The binder covers a stretch of β-strands and adjoining loops on a DUF4360 domain-containing protein from Phenylobacterium, a surface where aromatic and aliphatic side chains lie among charged ones. In the starting design, the binder's second helix lies along this surface, and its second strand pairs with a target strand through backbone hydrogen bonds. All structures and effects on binding described here are computed predictions, not measurements.

Target sequence: MRWSAALPLLALALSAAASAQAKSPLSDVDDPIIGSYKARGLAAEVTEANCGGGSYSVQNSPDGTSISVLFDNFTASGAQAMAGSAHTNCVVQIPLNLPAGYSLGVFRMDYRGFAHLDVGQSALLSVDYGVGRQGRGRNFHRGVRGGYDGDFVFSENLGAGLMKRAGCGEAAALNMTAALDLRSNGGSQDALVTLDSVDGAARGGVVFGVDLKKCRN

Starting binder sequence: MKVTIEIDGKEVPPEEVRFIVRELYVDPELTPEEREEAREAILENVEDEIREAVAQFEKHKKKPVTLEEMVGVDYDGHKPKDKITITVEPEED

Predicted starting complex, target first:
């Protein structure tokens, strides 16, 4: 019953939604049995685009263990620099449609990007994120010093005591404010830090490692 | 290759990093168990950054790589942040 009955009904609903463009495919995201909650991910919907004049998209992994945020223009560059510095902001809001009686926790975040920095230049990634209500956020900062030209991955492990969870009857969303700061220091306008990668070498973006658990009590 | 780790501008031998990272975290609202888990997560993050610095050093024909991490947890209106700097560079002859 868990895998066969739900899948045929979900497939028929998705097929009908796909063939009927007037009905939003995303209207089925509110169905508590859509997207199997036990062994798979959850439905996530993008609600805001504001990342350095660009946008972002959100995808669940097929196995339901991660939520990826992909950017199309989240960059700070030497061409944008004022007094040797450039700053770019990105606000990401991901509402979560969790099954009743379940919570979602974030145990890890990976930030993938690219930097091109001459000696004497530097880049800083600053992140503040939260799950659910304000005041459950964490912040961190990661930097790269010049003499650097390539991809990077920064990782944040959150430990069980600091793992942020939402759900269990509370409104659930992943919220992130990310900032890229570039210090070109009057150097080349080619200086760059970005979480946007379309060439496939780095797969720029943010990946949230998540798990879905039944609520206690 | 040579790996140099600085914590708040002071070079730290690699074998001592675990002990100094253990002392960086001072959130009084955590239980002792939660503090230990947070300390281990910070150490994991430092180890991951060392691995990334080494990977980038090898990928870029052994050019020097310097990565930085600010660590700390907001408590009581203060943001105690320590700066960890990891440099990987060729050994000098």
């Amino acid at each position: 019953m868990r895998w066969s009955a739900a899948l045929p009904l979900l497939a028929l609903a998705l097929s009908a939604a796909a063939s009927a463009q007037a009905k939003s495919p995303l209207s089925d995201v509110d169905d508590p049995i859509i997207g199997s909650y036990k062994a798979r991910g959850l439905a996530a919907e993008v609600t805001e685009a504001n990342c350095g004049g660009g946008s972002y998209s959100v995808q669940n992994s097929p196995d339901g263990t991660s939520i990826s945020v992909l950017f199309d223009n989240f960059t700070a560059s030497g061409a944008q620099a004022m007094a040797g510095s450039a700053h770019t902001n990105c606000v990401v809001q991901i509402p979560l449609n969790l099954p009743a009686g379940y919570s979602l926790g974030v145990f890890r975040m990976d930030y993938r990007g690219f930097a091109h920095l001459d000696v004497g230049q530097s880049a800083l990634l600053s992140v503040d994120y939260g799950v659910g209500r304000q005041g459950r956020g964490r912040n961190f900062h990661r930097g790269v010093r010049g003499g650097y030209d390539g991809d990077f991955v920064f990782s944040e492990n959150l430990g069980a005591g600091l793992m942020k969870r939402a759900g269990c009857g509370e409104a659930a969303a992943l919220n992130m404010t990310a900032a890229l700061d570039l210090r070109s220091n009057g150097g080349s306008q080619d200086a760059l830090v970005t979480l946007d990668s379309v060439d496939g070498a780095a797969r720029g973006g943010v990946v949230f490692g998540v798990d879905l658990k039944k609520c206690r009590n | 290759m040579k790996v140099t780790i600085e914590i708040d501008g002071k070079e730290v031998p690699p074998e001592e990093v675990r002990f100094i990272v253990r002392e960086l975290y001072v959130d009084p609202e955590l239980t002792p168990e939660e503090r230990e888990e947070a300390r281990e997560a910070i150490l994991e993050n430092v180890e991951d950054e060392i691995r990334e610095a080494v990977a980038q050093f090898e990928k870029h024909k052994k050019k020097p790589v310097t990565l930085e991490e600010m660590v700390g947890v907001d408590y009581d209106g203060h943001k105690p942040k320590d700066k960890i700097t990891i440099t990987v560079e060729p050994e000098e002859d």

Each variant carries one or more swaps and is compared with the template, the best design so far, which at first is the starting design.

His60Glu, in the loop after the binder's second helix, is predicted to impair binding severely. The histidine hydrogen-bonds to the backbone of target Asp149, whereas the variant has no reliable bound arrangement. A plausible cause is repulsion between the new carboxylate and the target's Asp149 and Asp151. The template keeps its histidine.

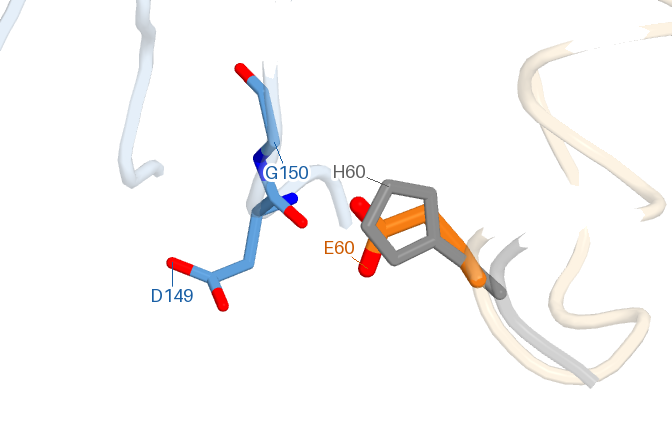
His60Glu near target Asp149 and Gly150, with the variant laid onto the template's pose, the old side chain in gray, the new one in orange and target residues in blue. These views use one predicted model apiece and draw its polar contacts as dashes; the text counts only contacts that most of the models share.

A variant combining Leu for Glu in the second strand, Glu69Leu, with Glu92Asp and Asp93Asn at the binder's C-terminus is predicted to bind more tightly. Glu69 forms a salt bridge with target Arg142 but also sits close to the like-charged target Glu156. Leucine gives up the bridge and still rests against the arginine, so relief of repulsion may outweigh the loss. Elsewhere, binder Tyr75 gains contact with target Arg136, and binder Leu67 loses contact with target Phe154. The terminal residues have no stable target contact before or after, which makes Leu69 the likeliest contributor, although its effect is not isolated. All three swaps enter the template.

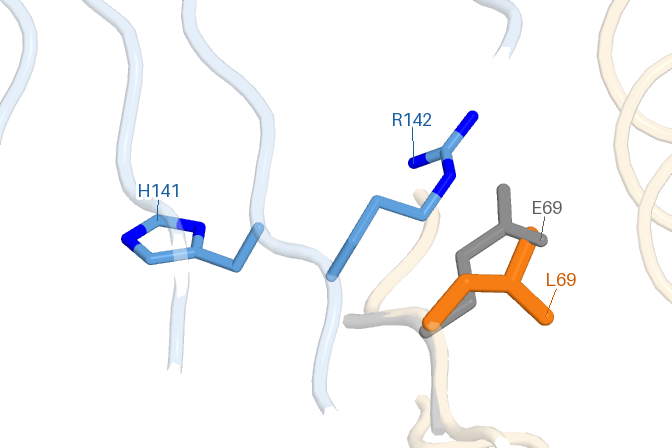
Glu69Leu beside target His141 and Arg142.

Together, Glu49Ala and Gln56Arg in the helix and Met70Phe in the strand are predicted to impair binding greatly. In the template, Glu49 pairs with target Arg142 and touches Phe154, Gln56 lies against target Tyr148 and hydrogen-bonds to the Asp151 backbone, and Met70 meets target His141 through packing and backbone pairing. The variant cannot be placed with confidence, so the effects of lost polar contacts and added bulk cannot be separated. It is set aside.

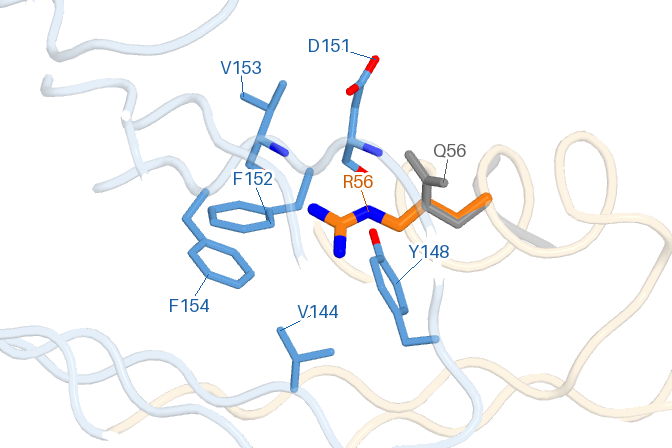
Gln56Arg, laid onto the template's pose, among target residues including Tyr148, Asp151 and Phe152.

Gln56Asn alone leaves predicted binding about the same. The shorter amide still touches target Tyr148 but no longer bonds to the backbone of target Asp151. The binder shifts, bringing its Leu67 against target Tyr148 and its Pro80 against target Asn139, while its Tyr75 leaves target Arg136. These gains and losses may roughly cancel, and the template retains Gln56.

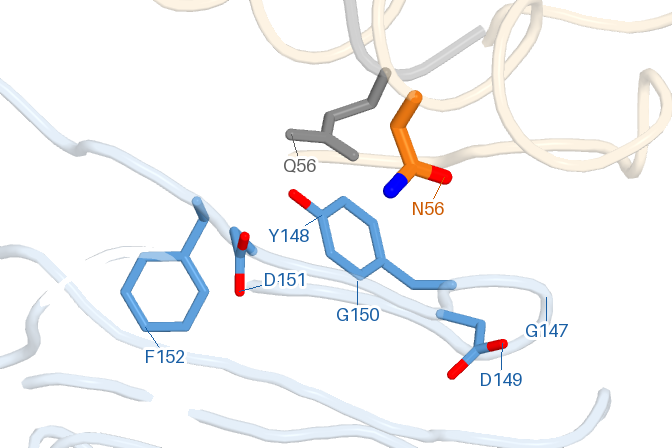
Gln56Asn beside the target segment from Gly147 to Phe152.

With Glu49Gln, Leu69Glu and Met70Leu, the binder is predicted to bind much more weakly. These swaps remove the charge that binder position 49 offers target Arg142, return an acid to the position near target Glu156, and reshape the side chain that lies on target His141. Renewed repulsion could contribute, but there is no dependable model of the complex to show it. None of the swaps is kept.

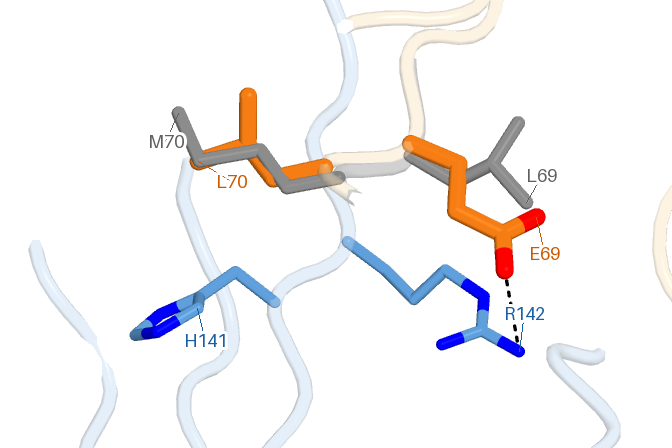
Leu69Glu and Met70Leu with target His141 and Arg142.

The combination of Asn45Gln, Leu69Gln and Pro80Ser is also predicted to impair binding severely. In the template's helix, Asn45 hydrogen-bonds to target Glu156 and Asn157, including the latter's backbone. Binder Leu69 rests on target Arg142, and the loop residue Pro80 only grazes target Asn139 and His141. Lengthening the amide at position 45 could disrupt closely spaced hydrogen bonds, but the variant's placement is uncertain and no single swap can be blamed. The template stands.

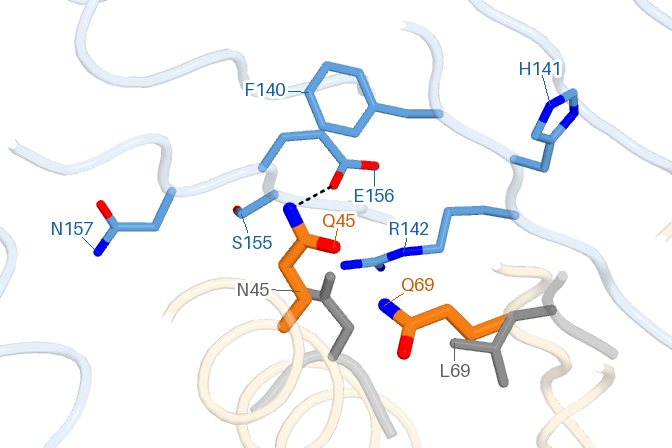
Asn45Gln and Leu69Gln with target residues including Arg142, Glu156 and Asn157.

A variant carrying Glu44Ile, Lys59Glu and Leu67Ala is predicted to bind far more weakly. Before the swaps, Glu44 touches target Asn157, Lys59 forms a salt bridge with target Asp151, and Leu67 sits against target Val144. No trustworthy pose emerges afterward. Reversing the charge opposite the aspartate and trimming a hydrophobic side chain are both credible causes, and the variant is dropped.

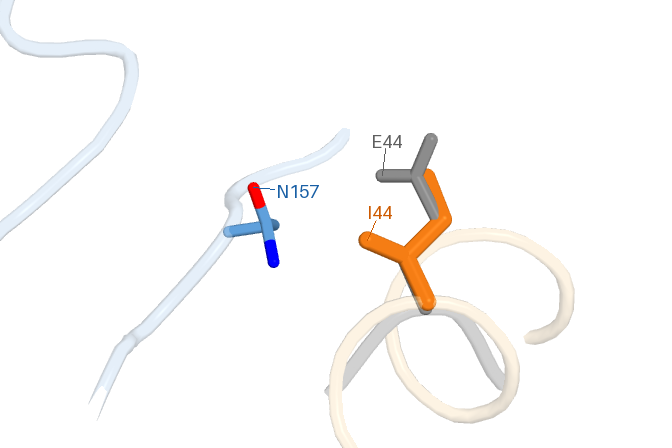
Glu44Ile next to target Asn157, with the variant laid onto the template's pose.

Leu67Phe, in the binder's second strand, is predicted to improve binding. The template's leucine reaches only target Val144, whereas phenylalanine keeps that contact and extends to target Tyr148 and Phe154. The larger, flat ring appears to cover this hydrophobic patch more fully, with no polar group that needs a partner. Because the swap is made alone, the gain can be assigned to it, and Phe67 joins the template.

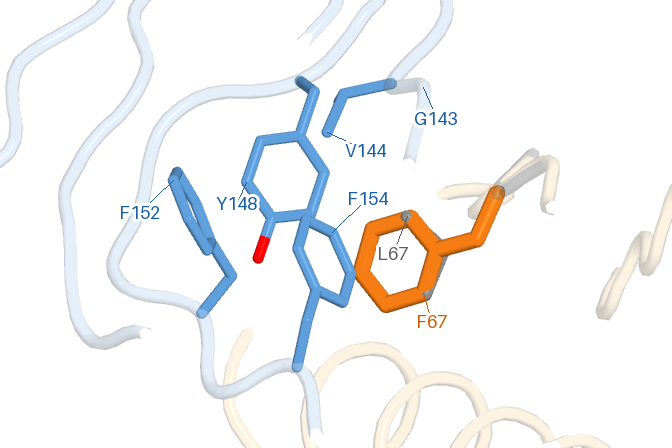
Leu67Phe among target residues including Val144, Tyr148 and Phe154.

His60Glu, made on this template, is again predicted to impair binding severely. Histidine here only brushes target Asp149 and Gly150, and glutamate remains marginally in touch with Asp149. The binder moves, and its Glu52 loses contact with target Phe152. So large an effect from so light a contact is consistent with charge repulsion, which does not require close packing. His60 stays.

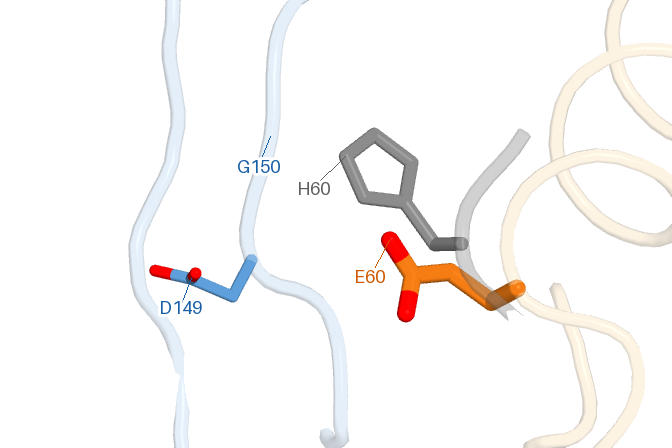
His60Glu beside target Asp149 and Gly150.

The helix swap Glu49Val makes little difference to predicted binding. Glutamate forms a salt bridge with target Arg142 and lies against target Phe154, while valine, in a shifted pose, simply packs against the arginine. The bridge therefore seems dispensable, perhaps because its attraction is offset by the cost of drawing charges out of water. The swap is not adopted.

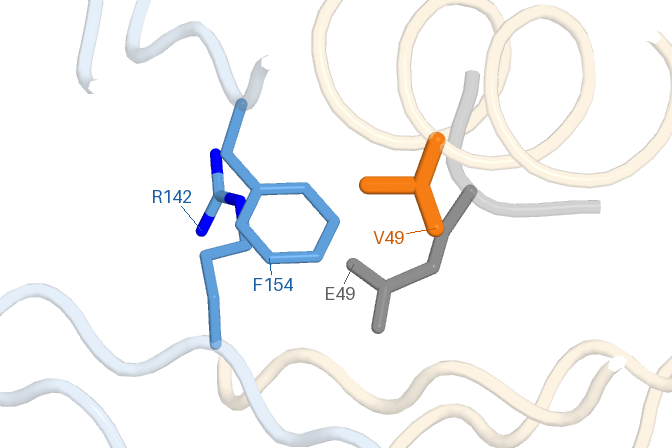
Glu49Val with target Arg142 and Phe154.

Glu37Asp, earlier in the same helix, leaves predicted binding essentially unchanged. Glutamate rests on target Ala160, and the shorter aspartate only skims the target loop from Gly159 to Gly161. This peripheral contact probably contributes little. The template keeps Glu37.

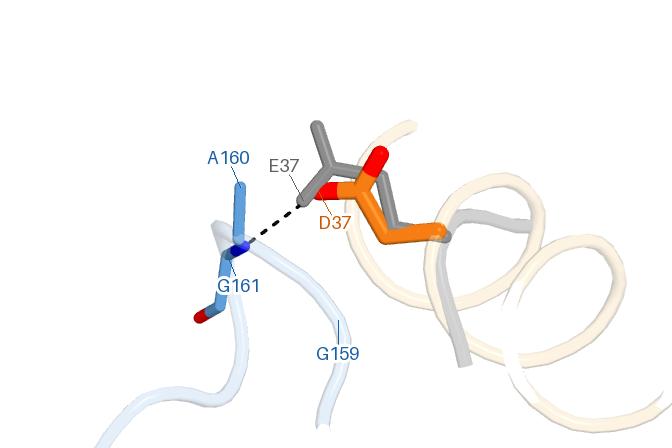
Glu37Asp near target Gly159, Ala160 and Gly161.

The Glu49Ile variant is predicted to bind about as tightly as the template. Isoleucine preserves the contact with target Phe154 and loses the salt bridge to target Arg142, and a shift in pose brings binder Glu47 against target Leu14. As with valine, a branched hydrophobic side chain appears to substitute for the charge without advantage, so Glu49 remains.

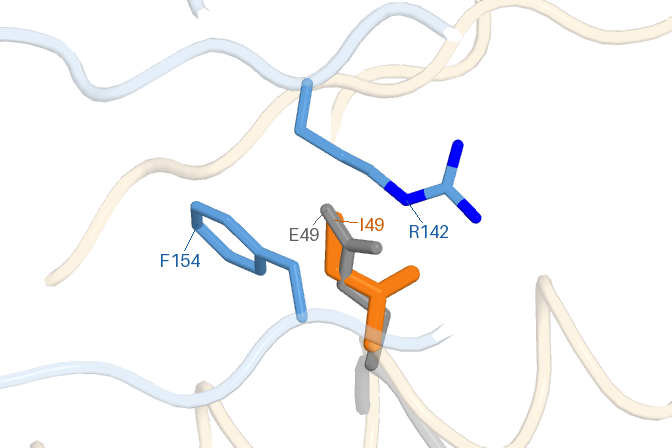
Glu49Ile with target Arg142 and Phe154, the template binder laid onto the new pose.

Glu68Gln, in the pairing strand, is predicted to impair binding greatly. Glutamate makes a backbone hydrogen bond with target Gly143, packs against target Gly143 and Arg145, and forms a salt bridge with that arginine. Glutamine retains only the backbone bond. The pose also changes, and binder Glu52 parts from target Phe152. Since the two side chains are nearly the same size, the negative charge is probably what matters, in contrast to position 49. Glu68 is retained.

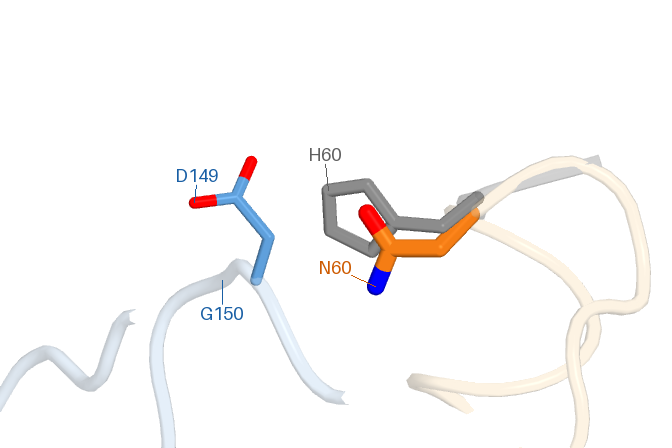
His60Asn beside target Asp149 and Gly150.



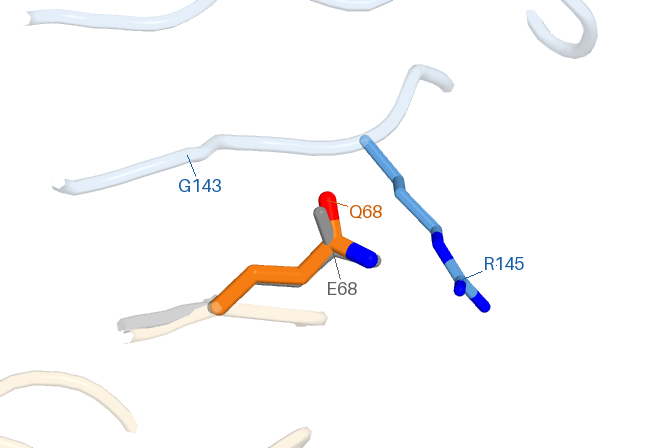
Glu68Gln with target Gly143 and Arg145, the template binder laid onto the new pose.

His60Asn, made on the same template just before Glu68Gln, has no appreciable effect on predicted binding. Asparagine grazes target Asp149 much as histidine does, though it no longer reaches target Gly150. Tolerance of a neutral amide supports the inference that glutamate's charge is the difficulty at this position. The swap is not carried forward.

With Glu29Ile, Phe67Trp and Lys83Val, the binder is predicted to bind more weakly. Tryptophan keeps the phenylalanine's contacts, reaches target Phe152 and hydrogen-bonds to target Tyr148. However, the binder shifts: its Met70 meets target Leu124, while its Glu52 loses both its packing against target Phe152 and its bond to the backbone of target Val153. Val83, in the third strand, removes a like charge near target Arg145, and loop position 29 has no stable target contact in either form. The bulkier ring may displace the helix, but its effect is not isolated. The template is unchanged.

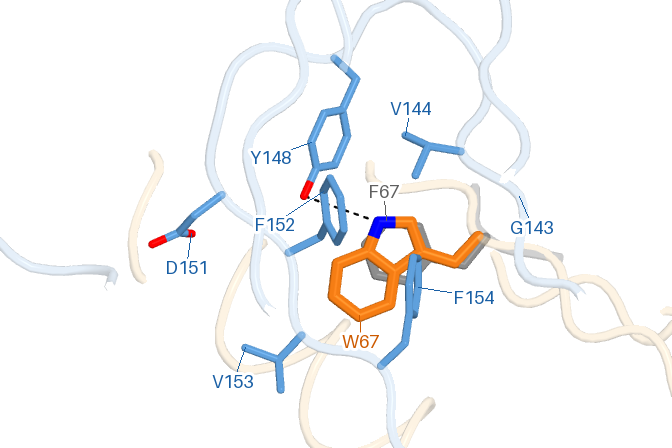
Phe67Trp among target residues including Val144, Tyr148, Phe152 and Phe154.

Gln56Asn, His60Glu and Asp74Leu in combination are predicted to impair binding. In a shifted pose, Asn56 still touches target Tyr148 and hydrogen-bonds to it instead of to the backbone of target Asp151. Glu60 has no persistent target contact. In a binder loop, Asp74 skims target Arg138, and Leu74 extends this light contact to target Gly137, Asn139 and Leu162. The earlier single swaps make Glu60 the main suspect, although the contacts do not establish why the penalty is smaller here. This variant is not kept.

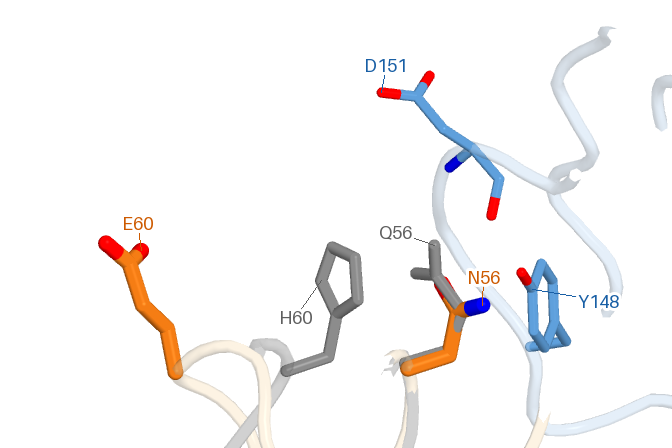
Gln56Asn and His60Glu with target Tyr148 and Asp151, the template binder laid onto the new pose.

The best design overall carries Leu67Phe, Glu69Leu, Glu92Asp and Asp93Asn. It is predicted to bind much more tightly than the starting design, and its interface is modelled with confidence.

Final binder sequence: MKVTIEIDGKEVPPEEVRFIVRELYVDPELTPEEREEAREAILENVEDEIREAVAQFEKHKKKPVTFELMVGVDYDGHKPKDKITITVEPEDN

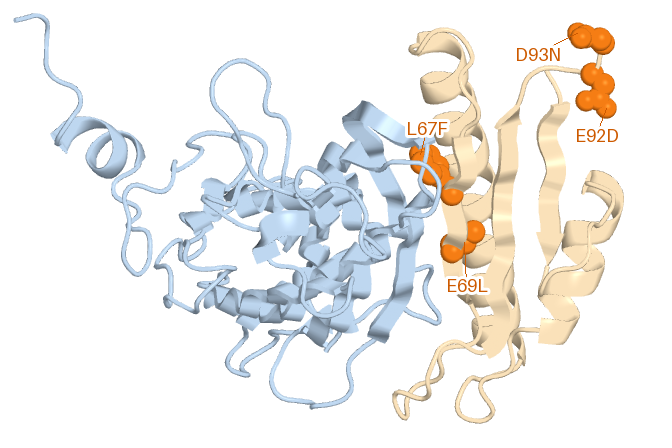
The whole final complex, with the target in pale blue, the binder in pale orange and the side chains that differ from the start as orange spheres.

Against this target, the predictions favor a binder strand whose Thr66, Glu68 and Met70 pair with the backbone of target Arg145, Gly143 and His141. Along that strand, they favor phenylalanine at position 67 to cover target Val144, Tyr148 and Phe154, a negative charge at position 68 facing target Arg145, and probably a nonpolar residue such as leucine at position 69. In the helix, the best model has Asn45 bonded to target Glu156 and Asn157, Glu52 bonded to the backbone of target Val153, and salt bridges from Asp48 to target Arg108 and from Lys59 to target Asp151, although none of these binder residues is tested alone.

The predictions tolerate aspartate at binder position 37, valine or isoleucine at 49, and asparagine at 56 or 60. They most clearly disfavor glutamate at position 60, near target Asp149, and loss of the charge at position 68. With less certainty, because the evidence comes from combined swaps, they also argue against an acid at position 59 or 69 and against a side chain as small as alanine or as large as tryptophan at position 67.